The target was a heavy metal transporter from Bacillota, possibly just one domain of it: MKMVFILNGLDCANCANNLENIINKVEGINSCTINFMTNKLFLDIENEEILEKIIKICNNFEDGVYLKRIA

The starting nanobody, numbered sequentially, was: QVQLQESGGGLVQAGGSLRLSCAASGTSSSYWGMGWYRQAPGKEREFVAAIILGEITIYADSVKGRFTISRDNAKNTVYLQMNSLKPEDTAVYYCAVSLSGRSINGGEYYWGQGTQVTVSS

Predicted structure:
């Protein structure tokens, strides 16, 4: 299942890389790519149950960080 | 001001098992992540496993299927069950707690003093 999100609130490229690495270690992730320059998160997951875990990780990564689905 | 107390390290034959424990105390709040890193002689400290937001488990590829991270119901203690141990698992294992996602994988962590795990062939 492929999805695209706007990832709000990240303030550094290294933080985006850390978040990307965390998400890619979650069971059921096929791929996750964060483009810091466009604030986009591209997600490919095995099933919809994984999505709630990824949203939780992003929304709680640090204050002010959250996802908005656009595709 | 978080204090971490590790236990369970030791010497074990290849193919054996060990169970590490880490108890967190001090200023209590919800931890973003709690888990384990390890450092072998002459190498950089590397990620092993963590529980994120109290429920989401993540593992390094090198330990998937062999190691299992878990926590107690009070959320103050994590365990690392290490099965099918190999000599390359020999390292000092450090418990780590992060207060935000920003600090996992090399950010701001509280660290234990480490416990030695030695796997002989």
């Amino acid at each position: 299942m492929k999805m695209v999100f706007i990832l709000n609130g990240l303030d550094c490229a290294n933080c985006a890389n850390n978040l990307e690495n965390i998400i890619n270690k979650v069971e059921g992730i096929n791929s996750c790519t964060i483009n810091f320059m466009t604030n986009k998160l591209f997600l490919d997951i095995e099933n919809e149950e994984i999505l709630e875990k990824i949203i939780k990780i992003c929304n709680n990564f640090e204050d002010g960080v959250y996802l908005k689905r656009i595709a | 001001q978080v204090q971490l107390q590790e236990s369970g390290g030791g010497l074990v034959q290849a193919g054996g098992s060990l169970r590490l424990s880490c108890a967190a105390s001090g200023t209590s709040s919800s931890y973003w992540g709690m888990g384990w890193y390890r450092q072998a002689p002459g190498k950089e400290r590397e990620f092993v496993a963590a529980i994120i937001l109290g429920e989401i488990t993540i593992y390094a590829d090198s330990v998937k299927g062999r190691f299992t991270i878990s926590r107690d119901n009070a959320k103050n203690t994590v365990y690392l069950q290490m099965n099918s141990l190999k000599p390359e698992d020999t390292a000092v294992y450090y418990c780590a707690v992060s207060l935000s996602g920003r600090s996992i994988n090399g950010g701001e962590y509280y660290w234990g003093q480490g416990t030695q795990v030695t796997v002989s062939s």

All structures and binding effects here were predicted, and none should be taken as an experimental finding.

## Mutant 1

With leucine 53 to tyrosine and arginine 102 to leucine, the nanobody was predicted to underperform its parent, the starting design. In CDR3, Arg102 had formed salt bridges with target Asp11 and Glu62, whereas uncharged Leu102 found no steady partner. In CDR2, Tyr53 traded packing on target Lys56 for a hydrogen bond to the Asn60 backbone. The binder's Trp32 also lost contacts.

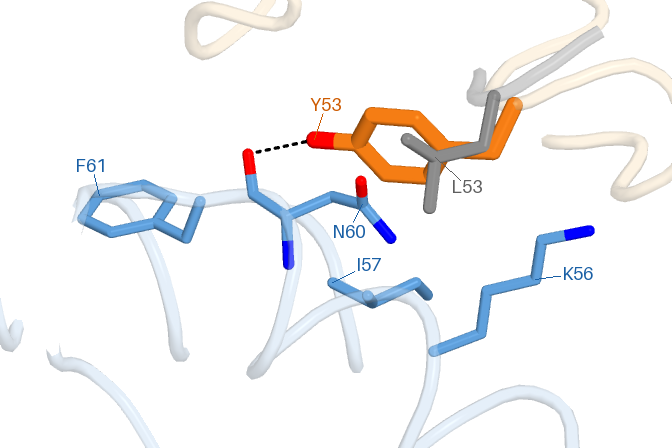
Leucine 53 to tyrosine beside target Lys56, Ile57, Asn60 and Phe61 (old side chain gray, new orange, target blue). The close-ups each come from a single predicted structure, whose polar contacts are dashed; the text counts only contacts that most of the models share.

## Mutant 2

After tyrosine 59 to aspartate, serine 100 to leucine and isoleucine 104 to arginine, predicted binding was impaired. Ile104 had packed against target Ile22, while Arg104 only grazed Asp11 and Asn14, suggesting that a charge suited this hydrophobic spot poorly. The other two positions contributed little contact.

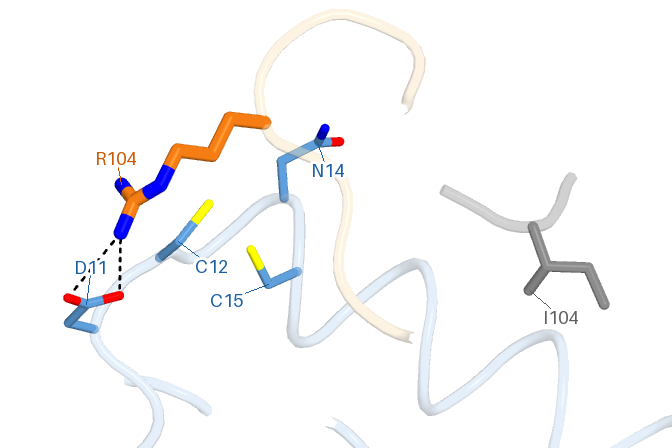
Isoleucine 104 to arginine near target Asp11, Cys12, Asn14 and Cys15, with the parent overlaid on the new pose.

## Mutant 3

Combining isoleucine 56 to leucine, serine 100 to alanine and arginine 102 to lysine gave far weaker predicted binding, with no reliable pose. The parent's Ile56 had rested on target Lys53 and Ile57. Leucine branches differently and lysine lacks arginine's broad hydrogen-bonding head, so even these conservative changes may have spoiled the fit.

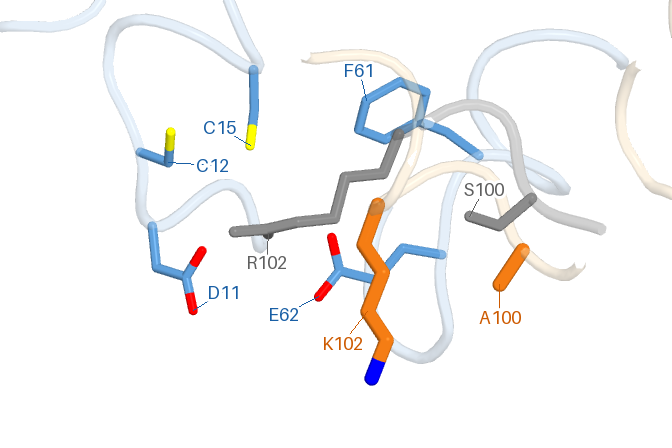
Arginine 102 to lysine and serine 100 to alanine, with target Asp11, Cys15, Phe61 and Glu62.

## Mutant 4

Carrying tryptophan 32 to phenylalanine and isoleucine 104 to phenylalanine, this mutant outperformed the parent in the prediction and replaced it. In CDR1, Phe32 kept target Ile22, Asn60 and Phe61 but gave up Ile57 and the hydrogen bond to Asn60. Phe104 stayed on target Ile22, and binder Ile56 gained target Val26. Better hydrophobic fit was plausible, though neither change was isolated.

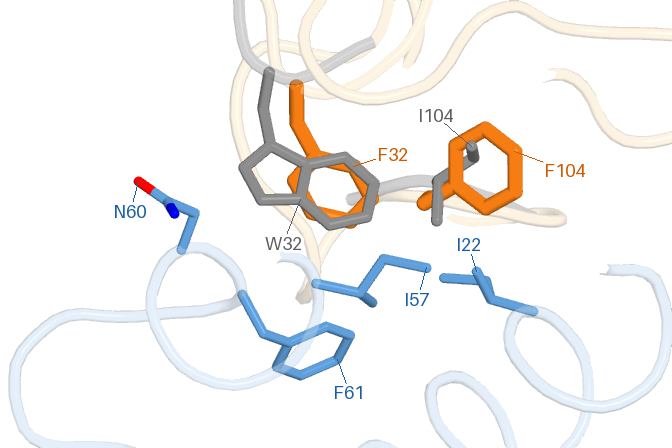
Phenylalanines introduced at 32 and 104, with target Ile22, Ile57, Asn60 and Phe61.

## Mutant 5

Under phenylalanine 32 to lysine, isoleucine 52 to leucine and isoleucine 56 to proline, computed binding was severely impaired and the pose became uncertain. Lysine put a charge where a ring had covered target Ile22 and Phe61, and proline probably could not replace Ile56's packing.

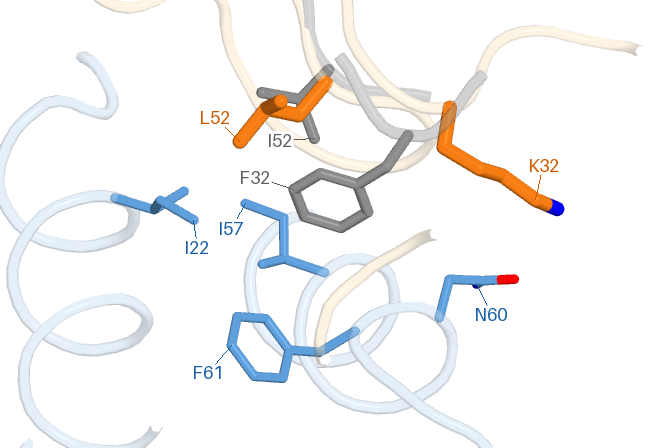
Phenylalanine 32 to lysine and isoleucine 52 to leucine, overlaid on the parent's pose near target Ile22, Ile57 and Phe61.

## Mutant 6

Leucine 53 to glutamate with arginine 102 to threonine was predicted to bind much more weakly, without a dependable pose. Leu53 had packed against target Lys56 and Asn60. Glutamate might have paired with that lysine, but it replaced a hydrophobic side chain, and short, neutral threonine could not reproduce arginine's salt bridges.

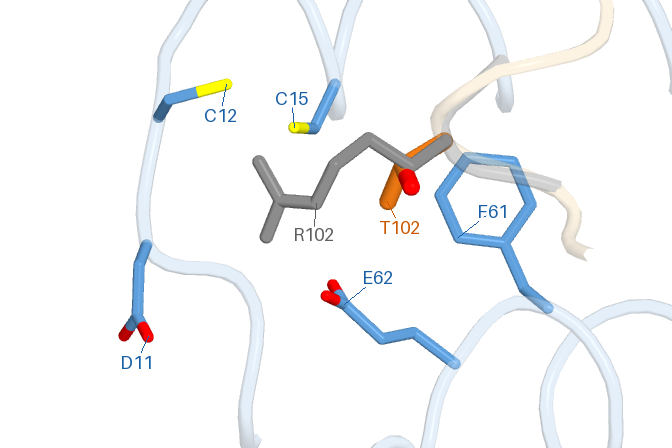
Arginine 102 to threonine near target Asp11, Cys15, Phe61 and Glu62.

## Mutant 7

A mutant with threonine 57 to proline, serine 100 to threonine and tyrosine 109 to methionine beat the parent in predicted binding and was carried forward. Contacts explained little: Pro57 brushed target Lys25 and Val26, Thr100 brushed Phe61, and Met109 had no steady partner. Binder Leu53 regained target Ile57, perhaps because proline stiffened CDR2.

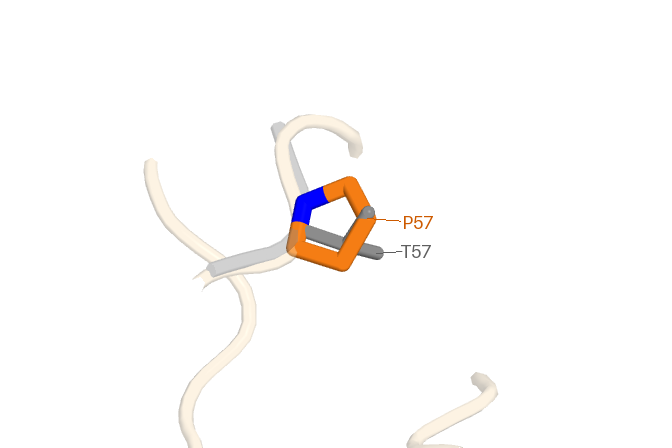
Threonine 57 to proline, with no target residue close enough to draw.

## Mutant 8

With leucine 53 to lysine and glycine 101 to arginine, predicted binding fell sharply and no convincing pose emerged. Gly101 had hydrogen-bonded to target Phe61, backbone to backbone, a close approach that probably left little room for arginine. Lys53 also brought like charge toward target Lys56.

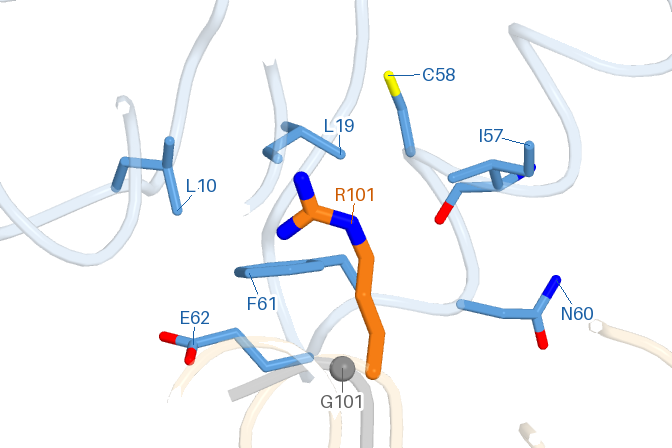
Glycine 101 to arginine, overlaid on the parent's pose near target Ile57, Asn60, Phe61 and Glu62.

## Mutant 9

Arginine 102 to glutamine plus phenylalanine 104 to tyrosine bound more weakly than the parent in the model. Neutral Gln102 lost the salt bridges and merely grazed target Phe61. Tyr104, with its added hydroxyl, kept neither Phe104's packing on target Ile22 nor its backbone hydrogen bond to Asn18.

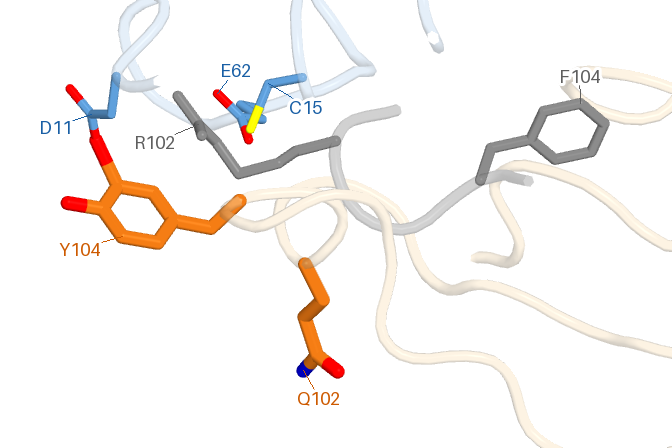
Arginine 102 to glutamine and phenylalanine 104 to tyrosine near target Asp11, Cys15 and Glu62, with the parent overlaid on the new pose.

## Mutant 10

Bearing tyrosine 59 to arginine and phenylalanine 104 to isoleucine, this mutant roughly matched the parent's predicted binding and was not kept. Ile104 retained target Ile22 and Asn18, suggesting that a ring was not essential there. Arg59, like tyrosine, only skimmed target Lys25.

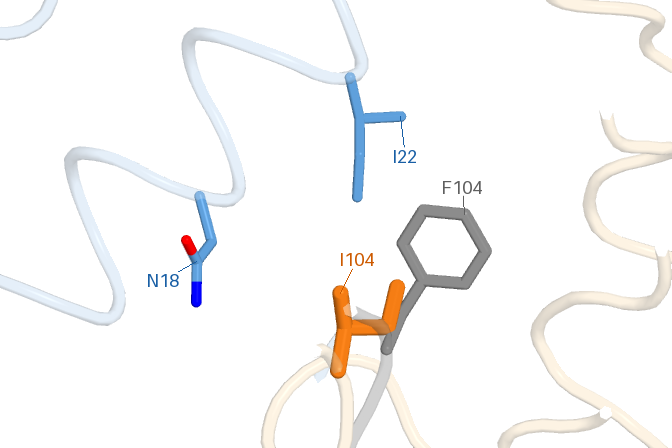
Phenylalanine 104 to isoleucine beside target Asn18 and Ile22.

## Mutant 11

Under isoleucine 56 to serine and phenylalanine 104 to tyrosine, modelled binding was badly impaired, leaving no trustworthy pose. Small, polar serine was unlikely to cover target Val26, Lys53 and Ile57 as isoleucine had, and Tyr104 again brought a hydroxyl toward hydrophobic target Ile22.

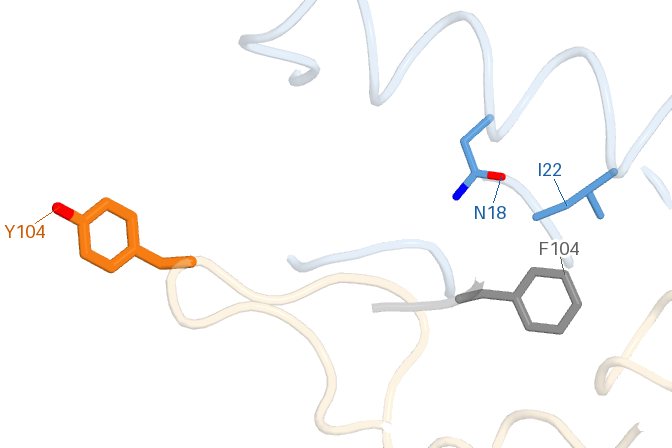
Phenylalanine 104 to tyrosine, overlaid on the parent's pose beside target Asn18 and Ile22.

## Mutant 12

Tyrosine 59 to phenylalanine with asparagine 105 to glycine was predicted to bind about as strongly as the parent, which stayed. Phe59 still grazed target Lys25, and Gly105 lost only a faint contact with Asn18. Both positions appeared peripheral.

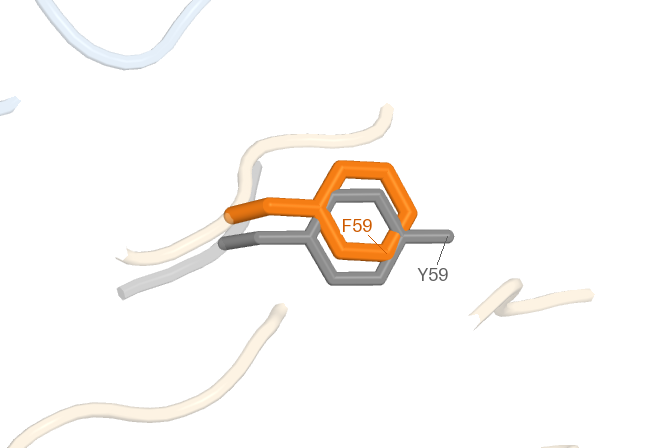
Tyrosine 59 to phenylalanine, with no target residue within drawing range.

## Mutant 13

With phenylalanine 32 to tryptophan and glycine 33 to alanine, the nanobody was predicted to outperform the parent and became the new one. Trp32 recovered target Ile57 and the hydrogen bond to the Asn60 backbone, which its indole NH can donate and phenylalanine's ring cannot. Binder Leu53 lost target Ile57. Ala33 made no steady contact but may have helped shape the loop.

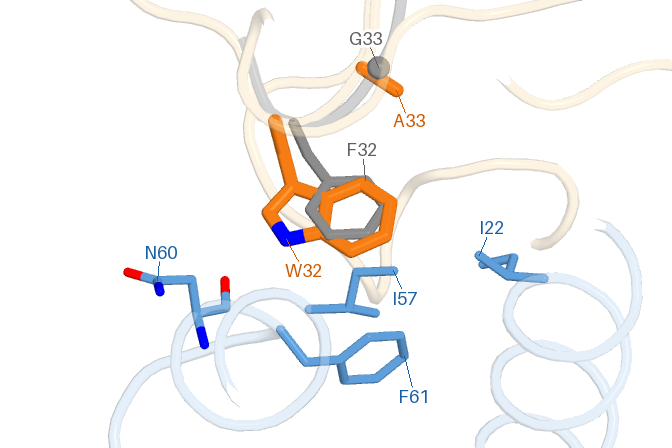
Phenylalanine 32 to tryptophan and glycine 33 to alanine, with target Ile22, Ile57, Asn60 and Phe61.

## Mutant 14

After tyrosine 31 to proline and serine 98 to alanine, predicted binding was essentially preserved, and the parent was retained. Neither position steadily touched the target before or after.

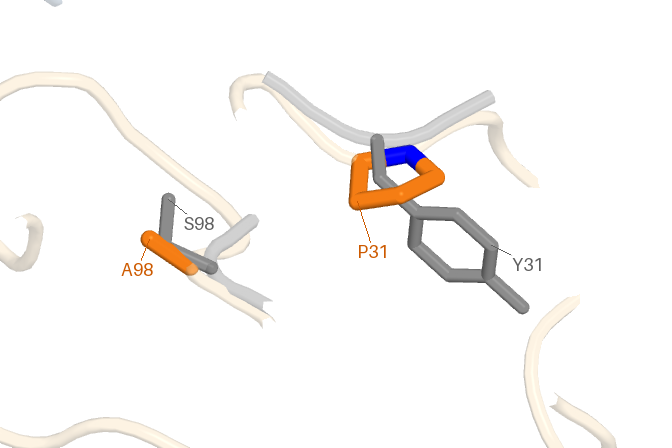
Tyrosine 31 to proline and serine 98 to alanine, with no target residue near enough to draw.

## Mutant 15

Leucine 53 to phenylalanine, tyrosine 59 to isoleucine and arginine 102 to isoleucine together gave far weaker computed binding. Phe53 kept target Lys56 and Asn60, and Ile59 gained a backbone hydrogen bond with Lys25. Ile102 packed against target Cys15, Phe61 and Glu62 but formed no salt bridges, suggesting that packing could not substitute for charge.

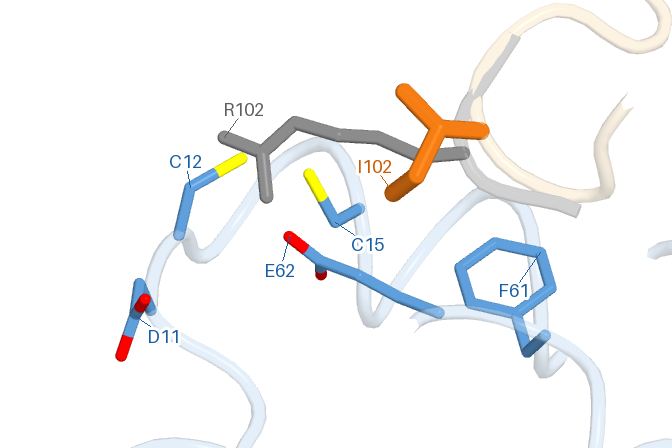
Arginine 102 to isoleucine near target Asp11, Cys15, Phe61 and Glu62.

## Mutant 16

Carrying isoleucine 56 to leucine, tyrosine 59 to asparagine and glycine 106 to serine, this mutant fell far short of the parent's predicted binding. Leu56 kept target Lys53 and Ile57 but lost Val26, Asn59 still brushed Lys25, and Ser106 lost a slight contact with Asn18. These small shifts did not fully explain the drop.

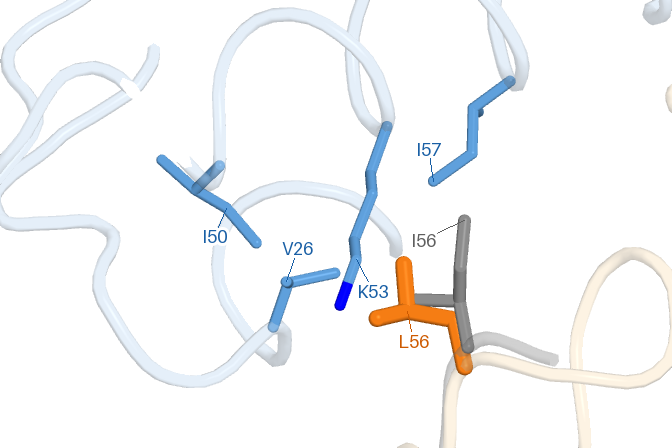
Isoleucine 56 to leucine among target Val26, Ile50, Lys53 and Ile57.

## Mutant 17

Under glutamate 55 to alanine and phenylalanine 104 to tryptophan, predicted binding was impaired. Ala55 lost the salt bridge and packing with target Lys56, the likelier cause, since Trp104 still lay against target Ile22.

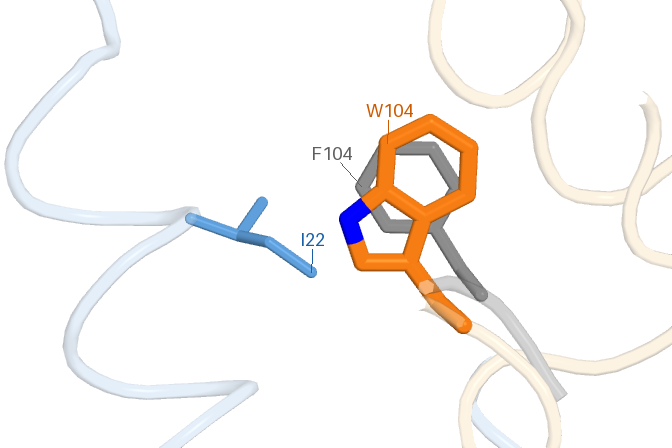
Phenylalanine 104 to tryptophan beside target Ile22.

## What the predictions favored

Mutant 13 was the best overall, with a confidently modelled interface and far better predicted binding than the start. It carried Ala33, Pro57, Thr100, Phe104 and Met109, with Trp32 restored: QVQLQESGGGLVQAGGSLRLSCAASGTSSSYWAMGWYRQAPGKEREFVAAIILGEIPIYADSVKGRFTISRDNAKNTVYLQMNSLKPEDTAVYYCAVSLTGRSFNGGEMYWGQGTQVTVSS

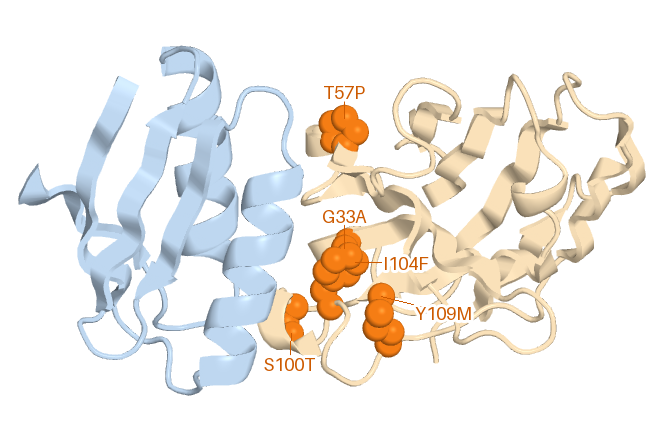
The final complex, with the target pale blue, the binder pale orange and side chains differing from the start as orange spheres.

The predictions favored hydrophobic cover for the target's helices. That meant an aromatic at binder position 32, finally tryptophan, over target Ile22, Ile57, Asn60 and Phe61, and phenylalanine or isoleucine at 104 against target Ile22. Binder Leu53 and Ile56 covered the stretch from target Lys53 to Asn60, while the unvaried Phe47 and Ile58 packed around target Lys25.

They also favored matched charges, with binder Arg102 engaging target Asp11 and Glu62, and binder Glu55 pairing with target Lys56. Binder Gly101 allowed a close backbone approach to target Phe61.

Changes always came in groups, so individual blame remained an inference. Still, the predictions argued against replacing Arg102 or Ile56 even conservatively, altering Leu53, removing Glu55's charge, enlarging Gly101, or putting charged or polar side chains at 32 or 104.